Engineer: What is the target?

Analyst: It is an MqsR family toxin from a type II toxin-antitoxin system of Lactobacillaceae. The site spans several strands and the loops and helices beside them.

Engineer: The target sequence is: MVNDIEIGMTLARLQTWVARDSFSVVDRQAKHAQAPNRSLIKLAVRDMLKTDFVRKDVDRDRPAEFVWIFITKYGDYYYIKFKFVTGPIKVKFISFHLARK

The starting antibody Fv is: VH: QVQLQQSGPEDVKPGASVKISCKASGYSFTGPKIEYNWVKQSPGKGLEWLAHILGLIYDDYNPSLKSRATLTVDKSSSTVYLELRSLTSEDSSVYYCARTDYSSDVYAMDYWGQGTTVTVSS VL: DIVMTQTPSSLPVSLGDQASISCRSSQSLRYNEDDSLLEWYLQKPGQSPKLLIYKASNRASGVPDRFSGSGSGTDFTLKISRVEAEDLGIYYCFQNIQKLRTFGAGTKLELK

Structure prediction before any mutation:
Amino acid sequence: MVNDIEIGMTLARLQTWVARDSFSVVDRQAKHAQAPNRSLIKLAVRDMLKTDFVRKDVDRDRPAEFVWIFITKYGDYYYIKFKFVTGPIKVKFISFHLARK
Amino acid sequence: QVQLQQSGPEDVKPGASVKISCKASGYSFTGPKIEYNWVKQSPGKGLEWLAHILGLIYDDYNPSLKSRATLTVDKSSSTVYLELRSLTSEDSSVYYCARTDYSSDVYAMDYWGQGTTVTVSS
Amino acid sequence: DIVMTQTPSSLPVSLGDQASISCRSSQSLRYNEDDSLLEWYLQKPGQSPKLLIYKASNRASGVPDRFSGSGSGTDFTLKISRVEAEDLGIYYCFQNIQKLRTFGAGTKLELK
Repeated sequence: MVNDIEIGMTLARLQTWVARDSFSVVDRQAKHAQAPNRSLIKLAVRDMLKTDFVRKDVDRDRPAEFVWIFITKYGDYYYIKFKFVTGPIKVKFISFHLARK
Repeated sequence: QVQLQQSGPEDVKPGASVKISCKASGYSFTGPKIEYNWVKQSPGKGLEWLAHILGLIYDDYNPSLKSRATLTVDKSSSTVYLELRSLTSEDSSVYYCARTDYSSDVYAMDYWGQGTTVTVSS
Repeated sequence: DIVMTQTPSSLPVSLGDQASISCRSSQSLRYNEDDSLLEWYLQKPGQSPKLLIYKASNRASGVPDRFSGSGSGTDFTLKISRVEAEDLGIYYCFQNIQKLRTFGAGTKLELK
């Protein structure tokens, strides 16, 4: 029923953990040729809006978990895909890359 | 009045490449929440999702394509292209493009192109 | 991969009959408390597929109210209360819950 509330709670949770440096970024050599530095990630995530939400996907490897997808403007547009994980690091960025066009 | 107009039929030989176009009109082509999908239909067979591009930023592909496909865009003509390489007779099919707009509540392919027939013959 | 199993593969009918088509997914399609990302498409002979139902139960624009979708999670049904000639064709279910999207094999609705 409350997709907008779920989006807002998810965004606040993401912003809280990223501000506390509780995040990792997937190694690009295995998947992508690029990643922004951590300072850029923190600033871009701080400025993310609920309206930047695109969709969530069920994680292919963990069907009870979701991967969240946002496209946010911080200078250029960034494609941002992340999930919450257990442990000392709370957020895993699967994708965080610049839109080229 | 949303329309997706695809390029015409292609007759090609095995090993060749083909580039199919899908031109959008009647809405904003460049929206960050607009997704273009490609769907294959083999003669007498069902539908197979092939690929998508989201927000003109993120493209991804069905593993069944075995890295033989590339999506590109031309913003000035509001056109998405599907390039298929190293064609075999199994690629003889009708190829559809279809649009999803995540800014709407539908979350589904609500507009489809007319299809492009590709025939691969020796 | 999420496997989508449609039954029956062929459904012979007389005009005016009720028709019912089943789609089952190998994993849950639940997106949130209210929505499952299950879609129904109709492809009439010689035409492109057309969206009928989205989020399991919502009719797309212009779809007659004789079409209804139901179900959640893994089990879904499309019903046609009174089949008309324009309803003949192949019906596909489709999941849109993860990056690799998949169709069911199709159900051909045809005259007896």

How should I read the outcomes?

Analyst: Every structure and outcome here is a computed prediction, not a laboratory measurement. Numbering is sequential along each chain. Each variant is compared with the parent sequence, the best design up to that point.

Engineer: What does heavy Y58L do, in CDR-H2?

Analyst: It scores below the parent sequence. Heavy Tyr58 rests against target Tyr79, whereas leucine only grazes target Lys81 and His97. Heavy Ile57 also loses target Ile71. Leucine may be poorly shaped to reach Tyr79.

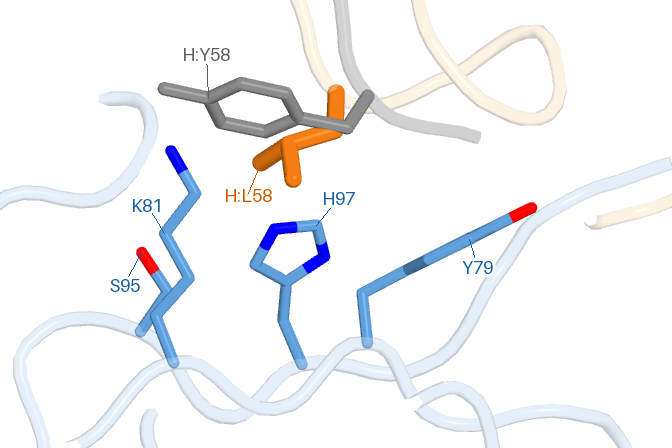
Heavy Y58L near target Tyr79, Lys81, Ser95 and His97, with the old side chain gray, the new one orange and target residues blue. Each close-up shows one of several predicted models, with close polar atoms joined by dashes; the text follows the consensus of the predictions, so the two can differ.

Engineer: And heavy Y102L, in CDR-H3?

Analyst: That is a far poorer predicted binder. The tyrosine lies against target Val54 and Arg55 and hydrogen-bonds to the arginine. Leucine keeps only the packing on Arg55, and light Gln98 and Lys99 lose their packing on target Arg60. The broad ring and its hydroxyl probably both matter.

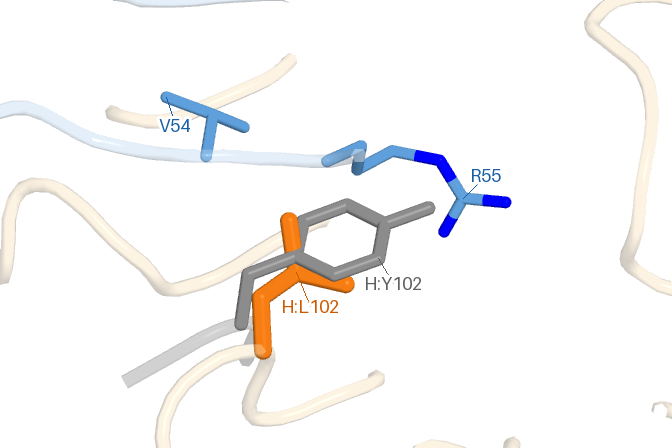
Heavy Y102L beside target Val54 and Arg55.

Engineer: What about light L100P, in CDR-L3?

Analyst: It is superior by the score and becomes the parent sequence. Neither residue has a lasting target contact, but interactions appear elsewhere. Heavy Tyr58 hydrogen-bonds to target Lys81, heavy Asp60 forms a salt bridge with target Arg60, and light Gln98 hydrogen-bonds to the backbone of target Asp59. Proline restricts the backbone, so it may hold the loop in a useful shape.

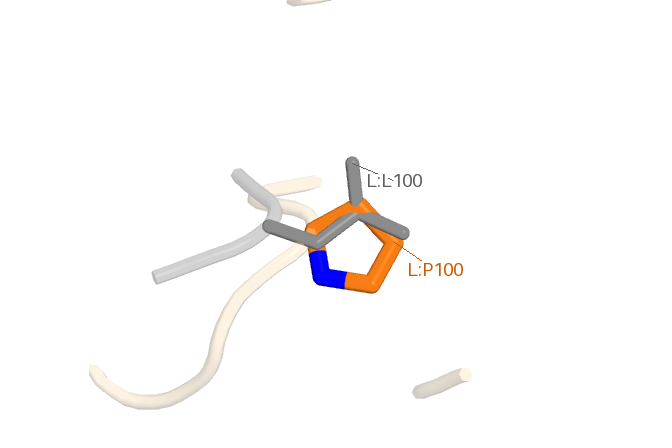
Light L100P, with no target residue close enough to be drawn.

Engineer: How does heavy K33L, in CDR-H1, fare?

Analyst: It scores far below the parent sequence. Lysine donates hydrogen bonds to the backbone of target Thr51 and Phe53, which leucine's side chain cannot do. The variant has no reliable placement on the target, suggesting that these bonds anchor the complex.

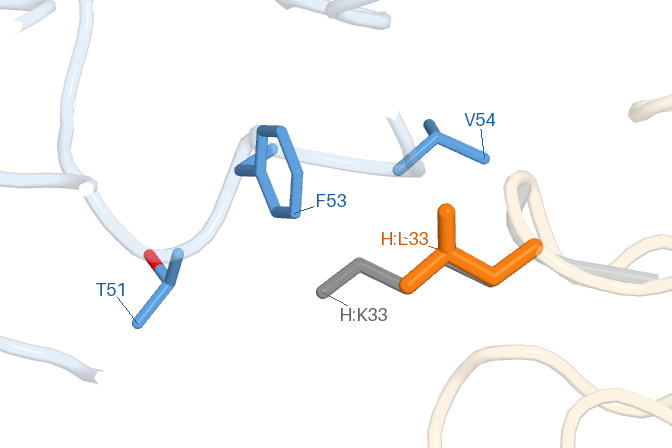
Heavy K33L laid onto the earlier design's pose, near target Thr51, Phe53 and Val54.

Engineer: What happens with heavy Y58M/light K99Q?

Analyst: The pair scores about level, so the parent sequence stays. Methionine keeps the packing on target Tyr79 but gives up the hydrogen bond to Lys81. Glutamine removes a positive charge close to target Arg60 and Lys81. Elsewhere, light Gln27 meets target Pro63 and light Arg101 forms a salt bridge with target Asp57. Gains and losses may cancel, but the two substitutions cannot be judged separately.

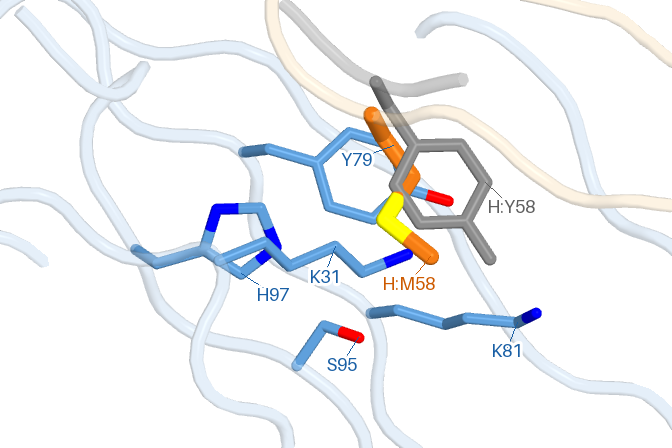
Heavy Y58M among target Lys31, Tyr79, Lys81, Ser95 and His97.

Engineer: And light L37G, in CDR-L1?

Analyst: It is inferior by the score. Leucine only brushes target Arg55, and glycine makes no lasting contact. However, light Tyr31 loses a hydrogen bond to the backbone of target Lys56. The leucine may support a loop that glycine leaves too flexible.

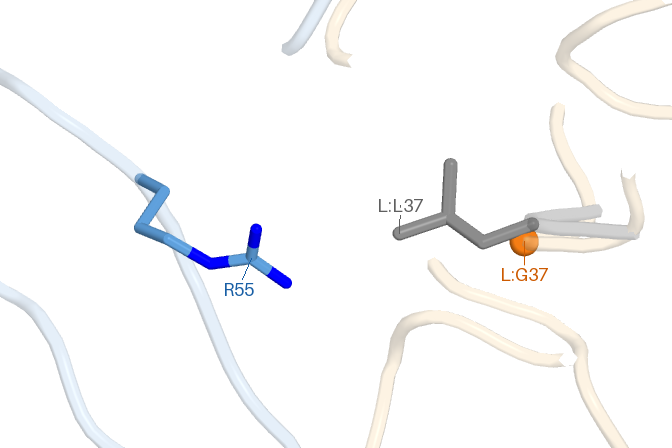
Light L37G near target Arg55.

Engineer: What does light I97A do in CDR-L3?

Analyst: It makes a much poorer predicted binder. Alanine retains the backbone-to-backbone hydrogen bond with target Val58 but loses isoleucine's packing against that residue. Light Gln98 also loses its bond to the backbone of target Asp59. The backbone pairing seems to need nonpolar bulk alongside it.

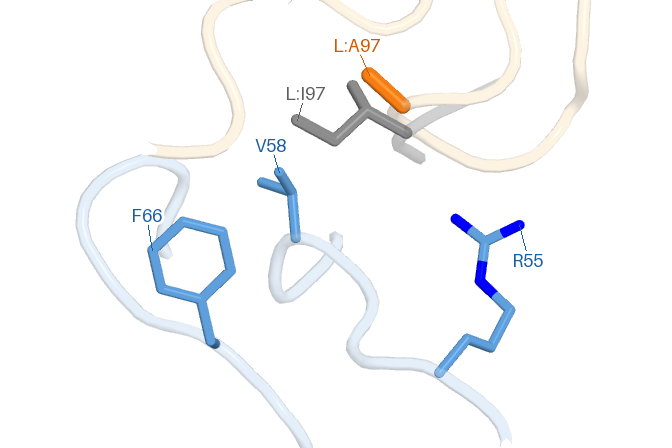
Light I97A near target Arg55, Val58 and Phe66.

Engineer: What about light R101I, in the same loop?

Analyst: The score is essentially unchanged, and the parent sequence stays. Arginine sits near the like charge of target Arg55, while isoleucine makes no lasting contact. Any relief may be offset, since light Lys99 now approaches Arg55 and the heavy chain loses its hydrogen bond to target Lys81 and its salt bridge to Arg60, though it gains contacts with Lys31 and His97.

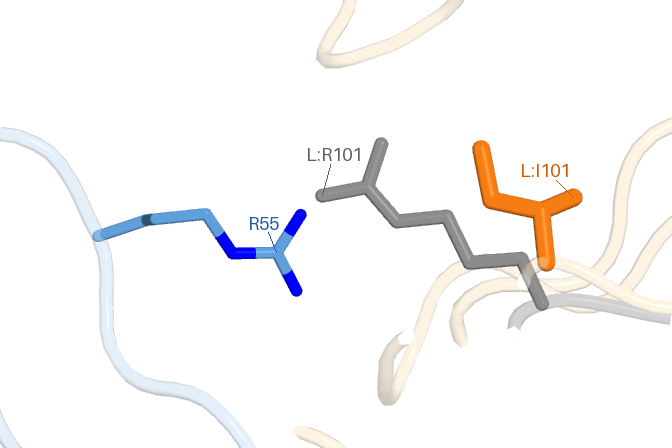
Light R101I near target Arg55.

Engineer: And its neighbor, with light Q98F?

Analyst: That variant ties with the parent sequence, near enough, and is not kept. Phenylalanine still leans on target Val58 but lacks glutamine's packing on Arg60 and its bond to the Asp59 backbone. A salt bridge from light Arg101 to target Asp57 and a backbone hydrogen bond from heavy Leu71 to target Arg100 may compensate.

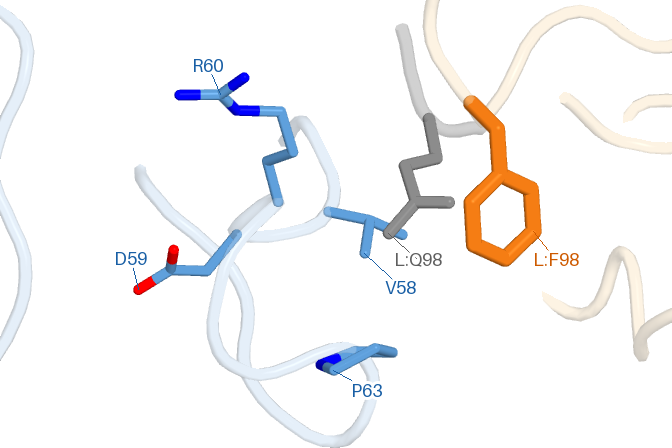
Light Q98F beside target Val58, Asp59, Arg60 and Pro63.

Engineer: How does light Y31T/N32K, in CDR-L1, fare?

Analyst: It is far inferior by the score. Light Tyr31 packs against target Lys56 and shares hydrogen bonds with it, while light Asn32 only skims target Met1 and Glu6. With both replaced, the complex has no dependable arrangement. Losing the tyrosine is a plausible cause, but the added lysine could also be responsible.

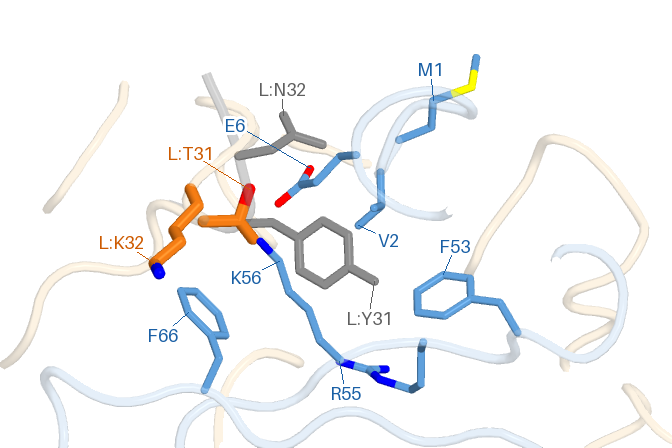
Light Y31T/N32K laid onto the earlier design's pose, near target Met1, Val2, Glu6, Phe53, Arg55, Lys56 and Phe66.

Engineer: What happens with heavy K33Q?

Analyst: It scores far below the parent sequence, again without a reliable placement. Glutamine can donate hydrogen bonds, but it is neutral and shorter than lysine. Taken with the leucine result, this suggests the backbone at target Thr51 and Phe53 calls for lysine's reach, its charge or both.

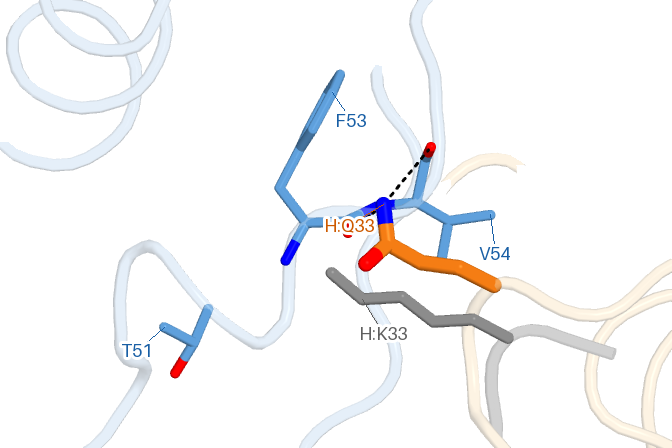
Heavy K33Q near target Thr51, Phe53 and Val54.

Engineer: And heavy L54I, in CDR-H2?

Analyst: It is a comparable predicted binder, so leucine stays. Leucine packs against target Val54 and Ile71, while isoleucine touches these and Tyr79 only lightly. Heavy Tyr58 gains target His97, and the light Arg101 salt bridge to target Asp57 appears. This nonpolar patch seems to tolerate either isomer.

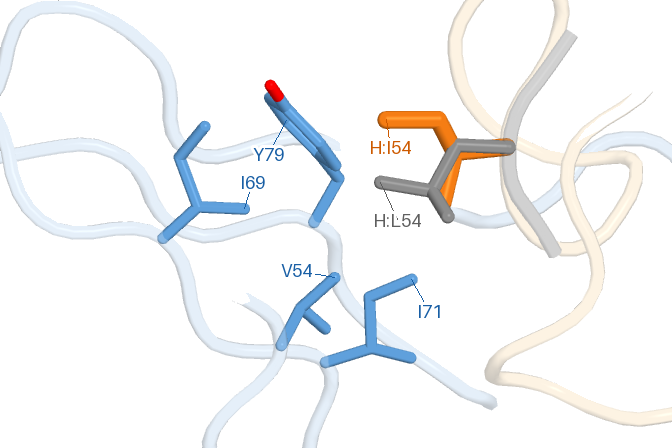
Heavy L54I among target Val54, Ile69, Ile71 and Tyr79.

Engineer: What about heavy L54R/G55Y?

Analyst: By the score it is greatly inferior. Heavy Leu54 covers target Val54 and Ile71, and heavy Gly55 just reaches Ile71, whereas the variant cannot be placed with confidence. Arginine may put a charge against a nonpolar surface, or tyrosine may crowd a space that suits glycine. The pair does not show which.

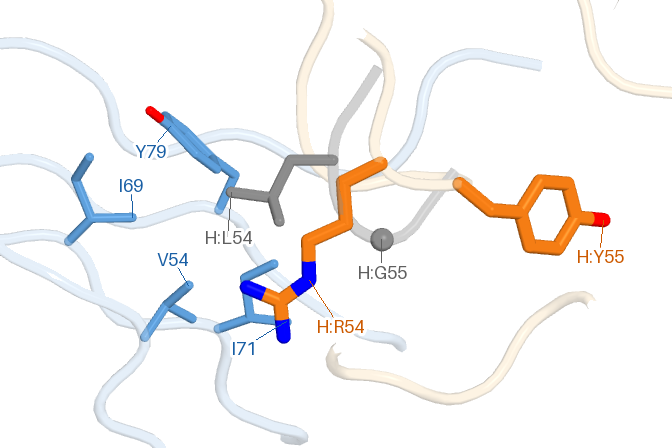
Heavy L54R/G55Y laid onto the earlier design's pose, near target Val54, Ile69, Ile71 and Tyr79.

Engineer: What does heavy P32V/light K99L do?

Analyst: It scores above the parent sequence, and both substitutions are carried forward. In CDR-H1, proline only grazes target Ile71 and Tyr77, while valine packs against both. In CDR-L3, leucine makes only light contact but removes the positive charge near target Arg60 and Lys81. Heavy Tyr107, light Tyr31 and light Lys55 also gain target Met1. Closer packing and less repulsion could each help, though the earlier pair that removed this charge only broke even.

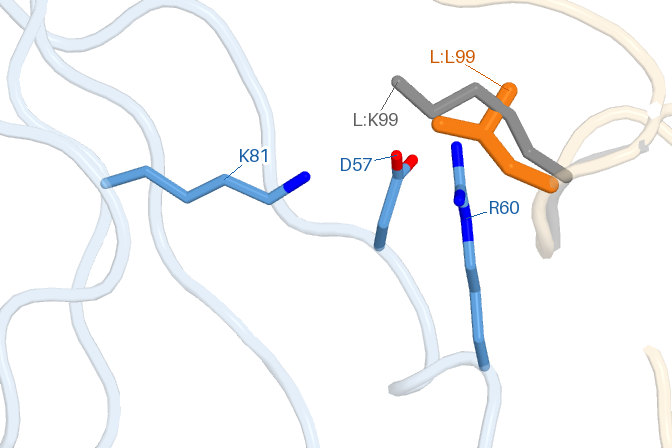
Light K99L near target Asp57, Arg60 and Lys81.

Engineer: How does heavy Y58H fare?

Analyst: It is a better predicted binder and becomes the parent sequence. Histidine keeps tyrosine's contact with target Tyr79 and adds packing and a hydrogen bond to target His97. Heavy Ile57 gains target Tyr77. The heavy Asp60 salt bridge and two contacts with target Met1 go, but the compact polar ring apparently fits well enough to outweigh that.

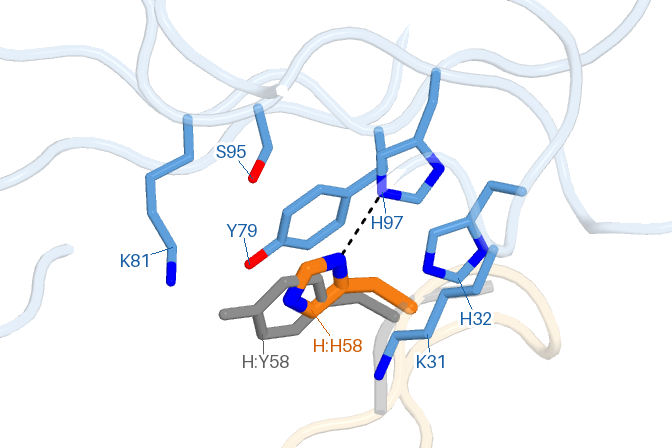
Heavy Y58H among target Lys31, His32, Tyr79, Lys81, Ser95 and His97.

Engineer: And heavy H58W?

Analyst: It scores below the parent sequence, so histidine stays. Tryptophan packs against target Tyr79, Ser95 and His97 but loses the hydrogen bond to His97. Heavy Ile57 also comes away from target Ile71 and Tyr77, perhaps because the larger ring displaces the loop.

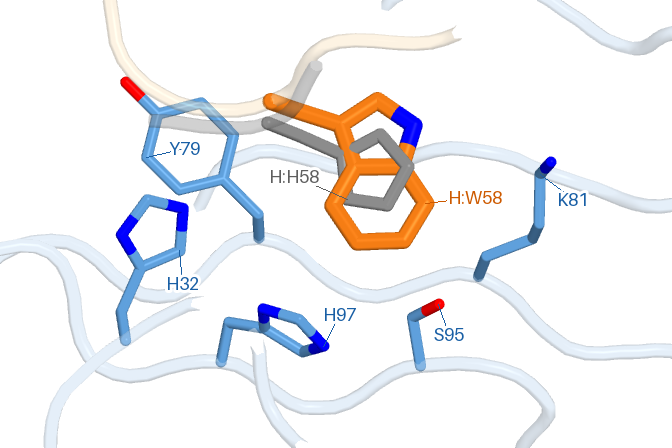
Heavy H58W among target His32, Tyr79, Lys81, Ser95 and His97.

Engineer: Which design is best overall?

Analyst: The one with heavy P32V/Y58H and light K99L/L100P. It is a far better predicted binder than the start, and its interface is modelled with confidence.

Its sequence is: VH: QVQLQQSGPEDVKPGASVKISCKASGYSFTGVKIEYNWVKQSPGKGLEWLAHILGLIHDDYNPSLKSRATLTVDKSSSTVYLELRSLTSEDSSVYYCARTDYSSDVYAMDYWGQGTTVTVSS VL: DIVMTQTPSSLPVSLGDQASISCRSSQSLRYNEDDSLLEWYLQKPGQSPKLLIYKASNRASGVPDRFSGSGSGTDFTLKISRVEAEDLGIYYCFQNIQLPRTFGAGTKLELK

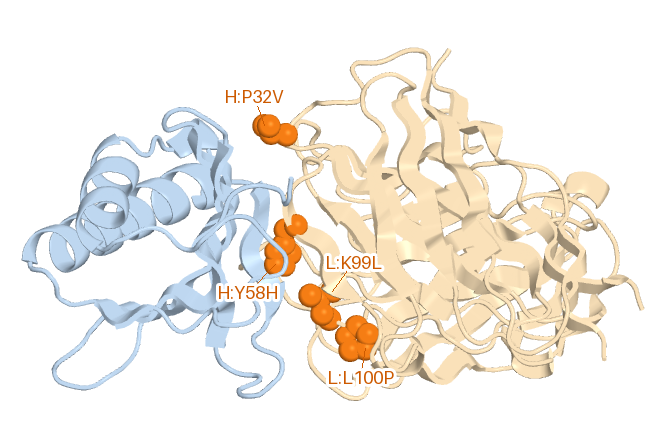
The final complex, with the target pale blue, the binder pale orange and the side chains that differ from the start as orange spheres.

Engineer: So what does this target want from a binder?

Analyst: The predictions favor lysine at heavy 33 for the backbone of target Thr51 and Phe53, tyrosine at heavy 102 for target Val54 and Arg55, and isoleucine at light 97 against target Val58. Light Tyr31 on target Lys56 probably belongs with them.

They also favor aliphatic side chains at heavy 32, 54 and 57 over the patch around target Ile71, and histidine at heavy 58 between target Tyr79 and His97. Light Pro100 and Leu37 appear to help through loop shape. A neutral residue at light 99 may suit the nearby positive charges, while light 98 and 101 tolerate the changes tried.

They argue against shortening the anchoring side chains or removing their polar groups, against leucine or tryptophan at heavy 58, and against adding charge and bulk together at heavy 54 and 55.